Researcher: The target is a transglycosylase SLT domain-containing protein from the Bacteroidota/Chlorobiota group: MKKIIMLLYILAVTTQAGFCPNREKELIIVASEPIKPYQRLIYAVGMVESSLDTLAYNPVEKATGYFQVRPIRLKDFNDRTGKKYKLGDMYDYYKAEEVFLYYATLDLEKTAKAWNGSGYKTEKYWQKVKKYLQ

The starting nanobody, numbered sequentially along its chain, is: QVQLQESGGGLVQAGGSLRLSCAASGSTFSIIAMGWYRQAPGKEREFVATIFHFGFADYADSVKGRFTISRDNAKNTVYLQMNSLKPEDTAVYYCAVRLGGRLRRPDEYDYWGQGTQVTVSS

Predicted complex (target, then binder):
């Protein structure tokens, strides 16, 4: 009886919106590699953000690495995942890829826009990324 | 210092196939991209294909659908499967690698192989 109640409580807590793990990652990453549409998106975002430079650094934004991860993005990722990555870890392509794909959804356009931010400027960003997808 | 060992070139009749290989050694840095370029006599070196360690591959228009690039990250080896070969594919094929680090342009590579001859007869 107590074990059944505990299991039902655990299931109820884990299905709440605020604690949903990113199940879409299982559909995006297969055999330890992103699926082809997301491989192409990673290339396109890298072209726009850093010209594929894993050691890129923008001192104004402190944007770091292949994906130009900013400190506020990294803090959000660490808070959500329990990771303790430092900004310098974003020079490591695989750690930076992990951060990028954490925010990925099943929609390529939404994924790219969410990486850039919000508002009308994300459409201009998407148009830049889209040129490398074709 | 990275060393590149190319193999698999040779003479083949039109419509035939060849598979090129290039193994990279001597690097302590991740190889972010591996690719193939070719140079026909009297022509500029031209892009053929590239593949990134995350799996993305890109091809010159002239080889799309006929050539397939792949890589084995554990061996730091890139392959070029060339099918439906044409006489205009005759060239010296060069392996190129890009280490993790600063890239100025997508077509700039840090190290180049010595080249392997591919000759396609009519």

Modeller: All structures and binding outcomes here are computed, not measured.

Researcher: Do G100S, G101F and P106R, in the binder's CDR3, leave its affinity intact?

Modeller: No, predicted affinity drops. In the parent, G100 grazes target T54, the G101 backbone hydrogen-bonds to it, and P106 rests against target M47. The variant has no reliable pose. Replacing the glycines may crowd the loop, but no single substitution can be blamed.

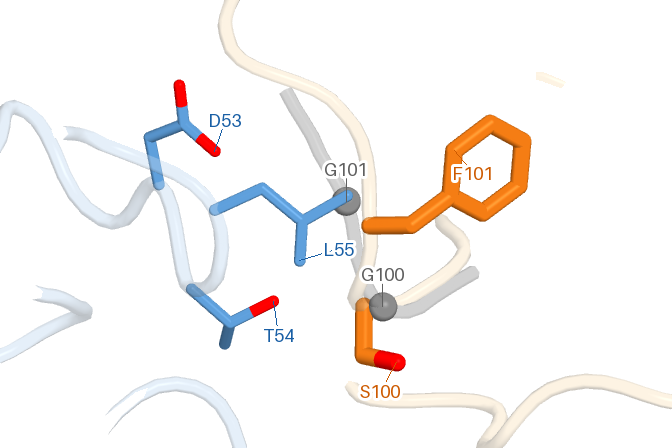
G101F and G100S near target D53, T54 and L55, with old side chains gray, new ones orange and target residues blue. Here and below, any dashes link polar atoms that lie close in one sampled model; the text goes by what most predictions agree on, which may be fewer bonds.

Researcher: Would I regret ordering F29L with S30R, in CDR1?

Modeller: No, predicted binding improves, and this becomes the parent. Neither position had a steady contact. Now the L29 backbone hydrogen-bonds to target T54, while R30 pairs its positive charge with target D53 and lies against L55. The pose shifts, adding contacts with target Y93 and S51, though binder F52 and F56 lose some packing.

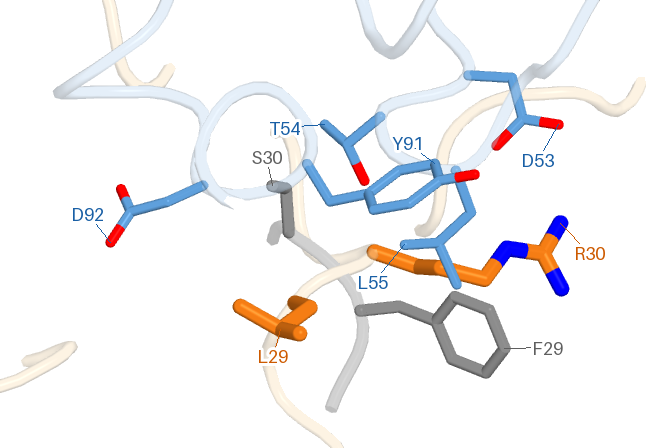
S30R and F29L near target D53, T54, L55 and D92.

Researcher: Do I32L in CDR1 and F52Y and H53S in CDR2 render the binder less effective?

Modeller: No, it is predicted to be more effective, so all three carry forward. L32 keeps target Y93 and trades Y66 for T54. Y52 keeps target Y43 and adds L52. S53 still touches target Y94 but lacks the histidine's hydrogen bond and Y93 contact. As the pose shifts again, binder F56 regains target Q39 and Y43, while L29 and R30 lose their recent contacts. The gain may reflect better overall seating.

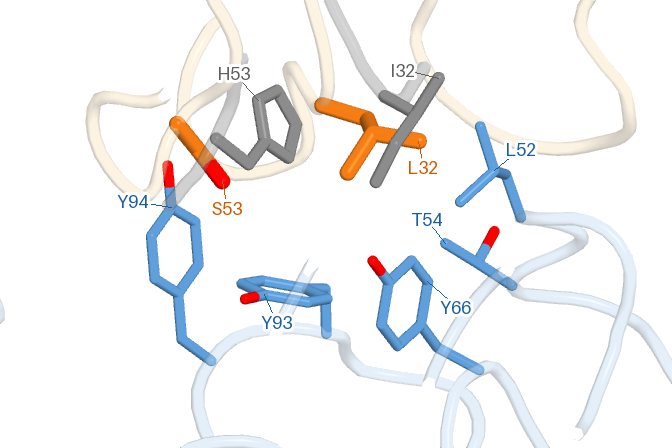
I32L and H53S near target L52, T54, Y66, Y93 and Y94.

Researcher: Would you expect L29Y, G55N and F56Y to destabilise the complex?

Modeller: Yes, probably severely. Binder L29 and G55 only brush the target, but F56 lies against Q39, R40 and Y43 on a target helix. With no dependable pose for the variant, I can't separate the three effects.

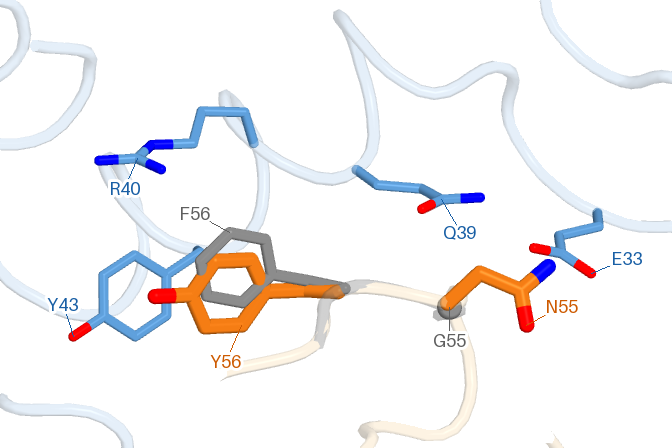
F56Y and G55N near target E33, Q39, R40 and Y43.

Researcher: Does affinity survive F54I, F56W and G101N?

Modeller: No, predicted affinity falls sharply, and no convincing pose emerges. The parent's F54 nestles among target Q39, I42, Y43, Y66 and Y93. This variant disturbs that packing ring, its neighbour F56 and the glycine bonded to target T54 all at once.

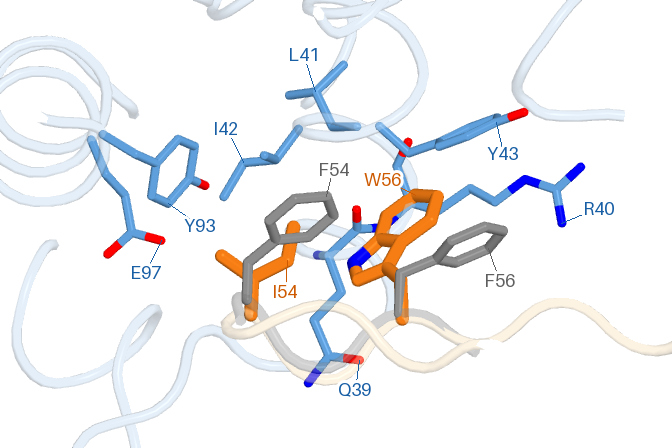
F54I and F56W near target Q39, R40, I42, Y43 and Y93.

Researcher: Is F54S alone something I'd regret ordering?

Modeller: Probably; predicted binding gets much worse, with no settled pose. Serine is small and polar, so it presumably leaves empty the largely hydrophobic pocket that phenylalanine fills.

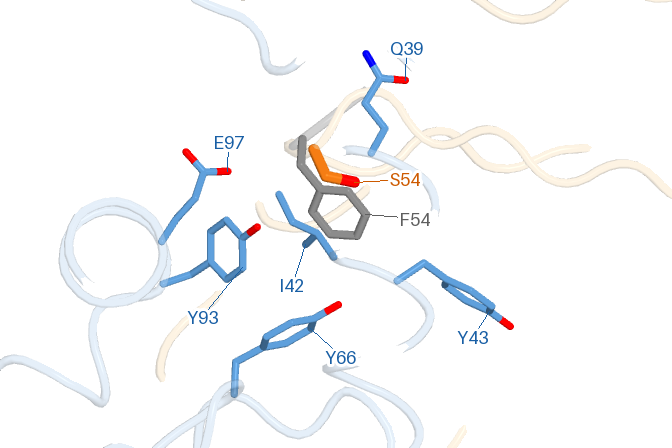
F54S near target Q39, I42, Y43, Y66 and Y93.

Researcher: Does G55T make the binder less effective?

Modeller: Yes, far less in the prediction, which finds no reliable pose. G55 only skims target E33 and Q39, so its contacts explain little. Glycine may permit a turn between binder F54 and F56 that branched threonine resists.

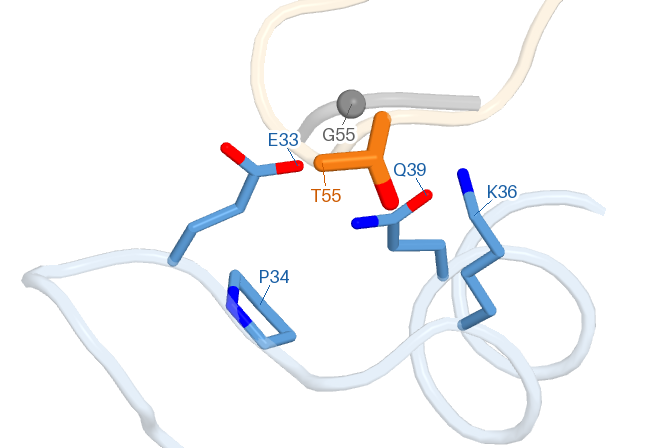
G55T near target E33, P34, K36 and Q39.

Researcher: Would R98K, in CDR3, destabilise the complex?

Modeller: No, the complex is likely stabilised considerably, and this is the new parent. Neither arginine nor lysine steadily touches the target. Elsewhere, binder L32 gains target Y94, and binder L103 gains packing with target T54 and a backbone-to-backbone hydrogen bond with target L52. I infer an indirect effect, perhaps lysine letting CDR3 settle differently while keeping the charge.

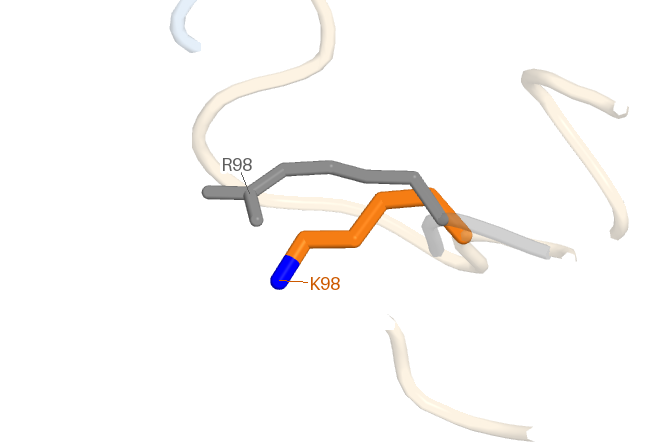
R98K, with no target residue close enough to draw.

Researcher: Does F54N leave affinity intact?

Modeller: No, predicted affinity drops steeply, and the pose becomes uncertain. Asparagine's polar amide is probably a poor replacement for a ring packed against target I42 and the surrounding tyrosines.

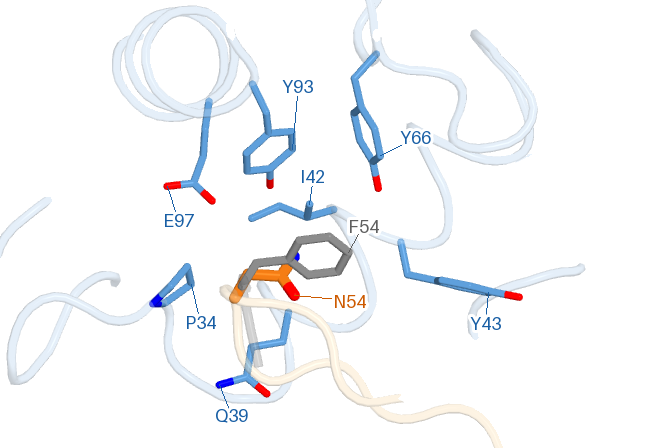
F54N near target Q39, I42, Y43, Y66 and Y93.

Researcher: Would I regret R30G?

Modeller: Probably; predicted binding gets worse. In the current parent, R30 forms a salt bridge with target D92 and leans on Y94. Glycine loses the bridge and hardly reaches Y94, suggesting that both charge and length help here.

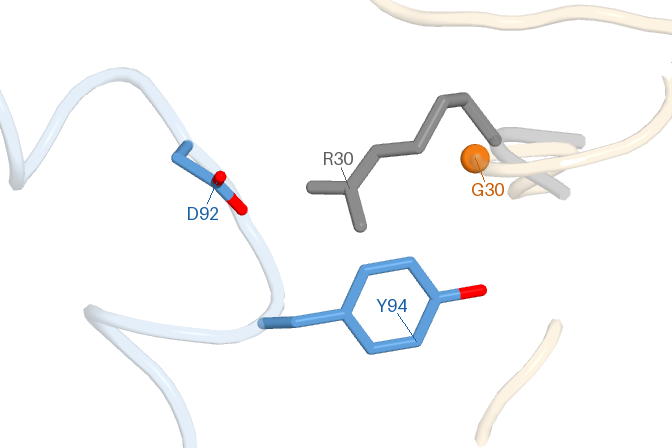
R30G near target D92 and Y94.

Researcher: Do R30T, L32Q and CDR3's R102Q render the binder less effective?

Modeller: Yes, much less by prediction, with no trustworthy pose. They remove the arginines paired with target D92 and D53, and put a polar group where leucine meets target Y93 and Y94. Any of these could contribute.

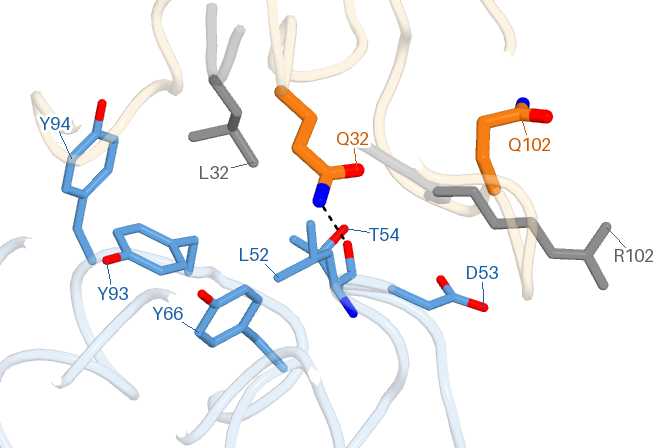
L32Q and R102Q near target D53, T54, Y93 and Y94.

Researcher: Would you expect F56L to destabilise the complex?

Modeller: Yes, likely by a lot. Leucine keeps target Y43 and makes a backbone hydrogen bond to Q39, but loses packing against Q39 and R40. CDR1 also rearranges, exchanging its contacts with target D92 and Y93, and binder L32's with Y94, for target L52, L55 and Y66. A flat ring seems to suit this helix better.

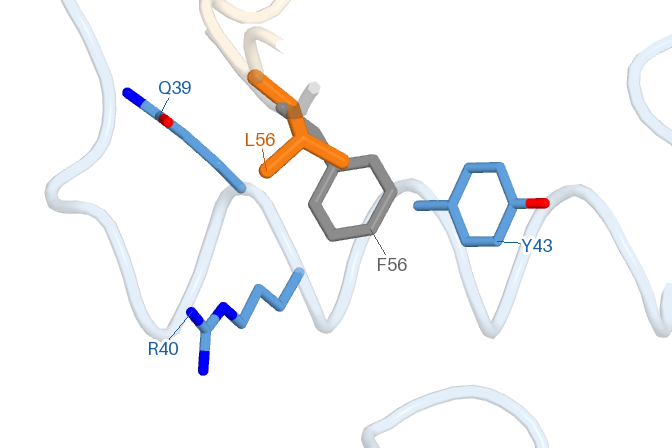
F56L near target Q39, R40 and Y43.

Researcher: Is affinity intact with Y52K and G101Q?

Modeller: No, predicted affinity is far lower, and no pose is convincing. Lysine puts a charge where the binder's ring meets target Y43 and L52. Glutamine adds bulk where G101 hydrogen-bonds closely with target T54. Either could be responsible.

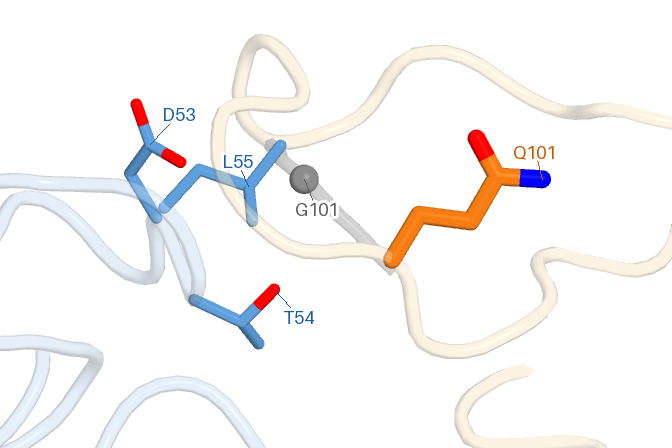
G101Q near target D53, T54 and L55.

Researcher: Is F54V an order I'd regret?

Modeller: Probably; modelled binding is much worse, without a dependable pose. Valine is hydrophobic but short, so greasiness alone appears insufficient. Spanning target I42, Y43, Y66 and Y93 seems to take phenylalanine's size and shape.

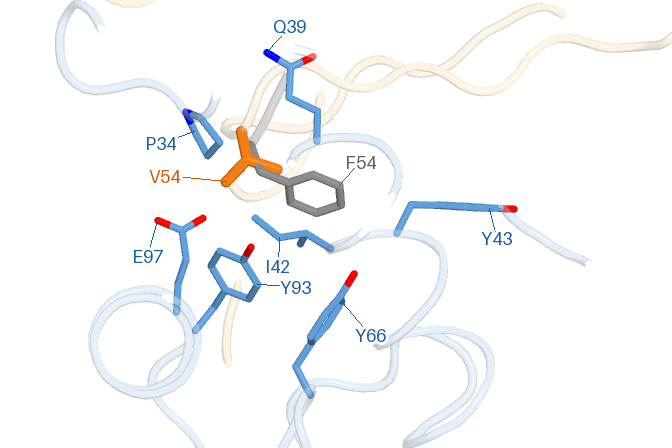
F54V near target Q39, I42, Y43, Y66 and Y93.

Researcher: Do F54Y, G101A and R104Q make the binder less effective?

Modeller: Yes, far less effective in the model, with no clear pose. Tyrosine brings a hydroxyl to the pocket, and alanine a methyl beside target T54. Glutamine replaces a CDR3 arginine that hydrogen-bonds to target Y43 and lies along Y43, M47 and L52. This doesn't tell us whether tyrosine alone is tolerated.

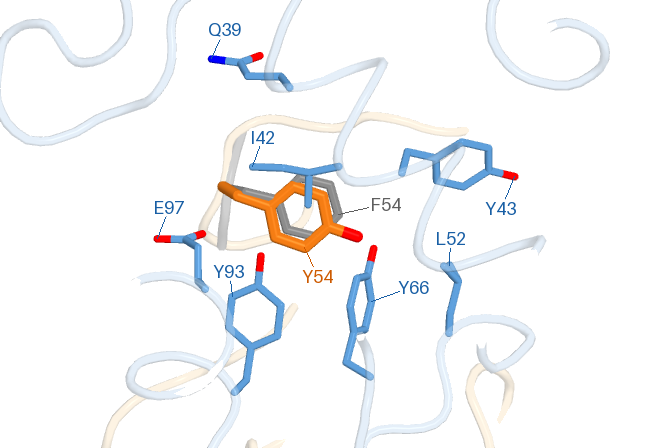
F54Y near target Q39, I42, Y43, Y66 and Y93.

Researcher: Would F56W by itself destabilise the complex?

Modeller: Yes, the complex is likely destabilised, though less than with leucine. Tryptophan touches the same target residues, Q39, R40 and Y43, so the contacts don't explain the loss. The larger ring may simply fit less well.

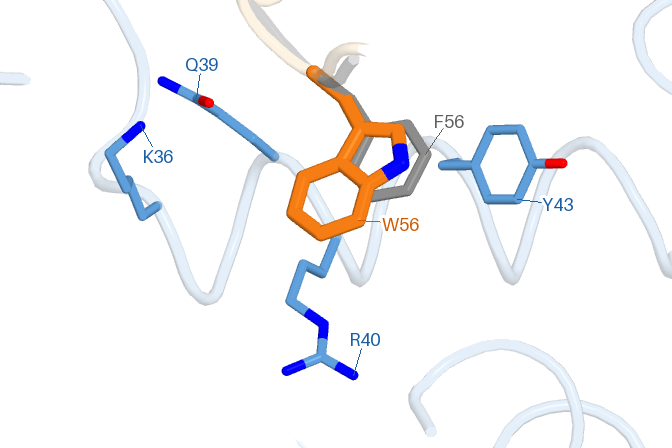
F56W near target Q39, R40 and Y43.

Researcher: Do S53D and L103M preserve affinity?

Modeller: No, predicted affinity plunges, and the pose is unresolved. Aspartate introduces negative charge beside target Y94. Flexible methionine replaces a leucine that sits against target T54 and Y66 and bonds through its backbone to target L52. Their effects can't be separated.

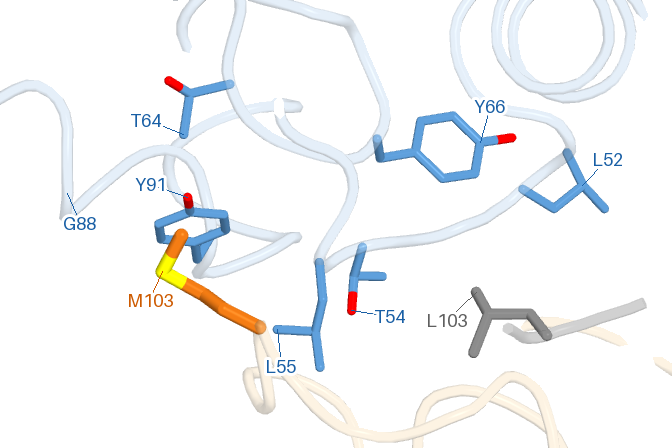
L103M near target L52, T54, L55 and Y66.

Researcher: Would I regret ordering G55S with G100H?

Modeller: Probably; predicted binding is far worse, with no credible pose. Both glycines make only glancing contact, G55 with target E33 and Q39, and G100 with target T54. As with G55T, loop shape or crowding may be the cause.

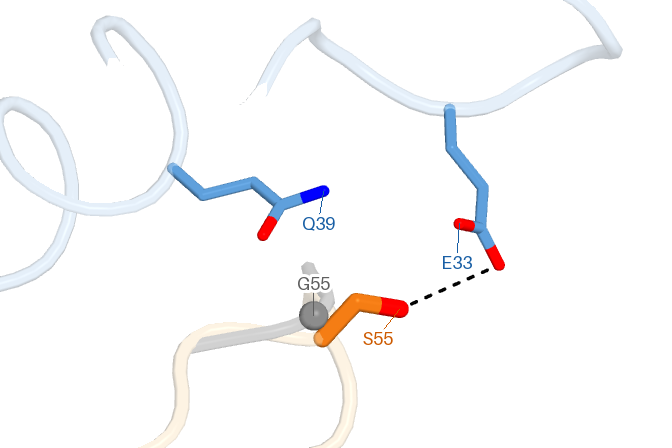
G55S near target E33 and Q39.

Researcher: Which design comes out best overall?

Modeller: The one carrying F29L, S30R, I32L, F52Y, H53S and R98K. It has a confidently modelled interface and is predicted to bind far better than the start: QVQLQESGGGLVQAGGSLRLSCAASGSTLRILAMGWYRQAPGKEREFVATIYSFGFADYADSVKGRFTISRDNAKNTVYLQMNSLKPEDTAVYYCAVKLGGRLRRPDEYDYWGQGTQVTVSS

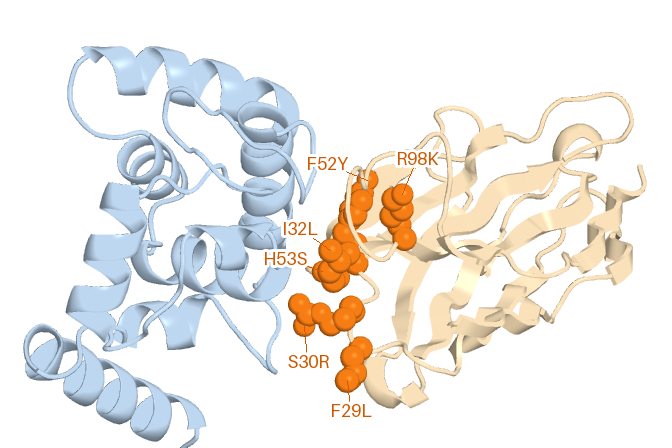
The final complex, target pale blue and binder pale orange, with side chains that differ from the start as orange spheres.

Researcher: What does this target want from a binder?

Modeller: The predictions favor phenylalanine at binder position 54, in the pocket lined by target I42, Y43, Y66 and Y93, and at 56, against target Q39, R40 and Y43. Binder Y52, L32 and S53 extend the packing across target L52, Y93 and Y94.

Around those, the best model places binder R30, R102 and framework R71 against target D92, D53 and E33, with binder R104 along Y43. Of these arginines, only R30 is tested alone. Binder G101 and L103 make backbone bonds to the target's L52–T54 loop, and lysine is preferred to arginine at 98, apparently indirectly.

The predictions argue against small or polar residues at 54, leucine or tryptophan at 56, and losing R30 or G55. Keeping G100 and G101 also looks prudent, though they change only alongside other substitutions.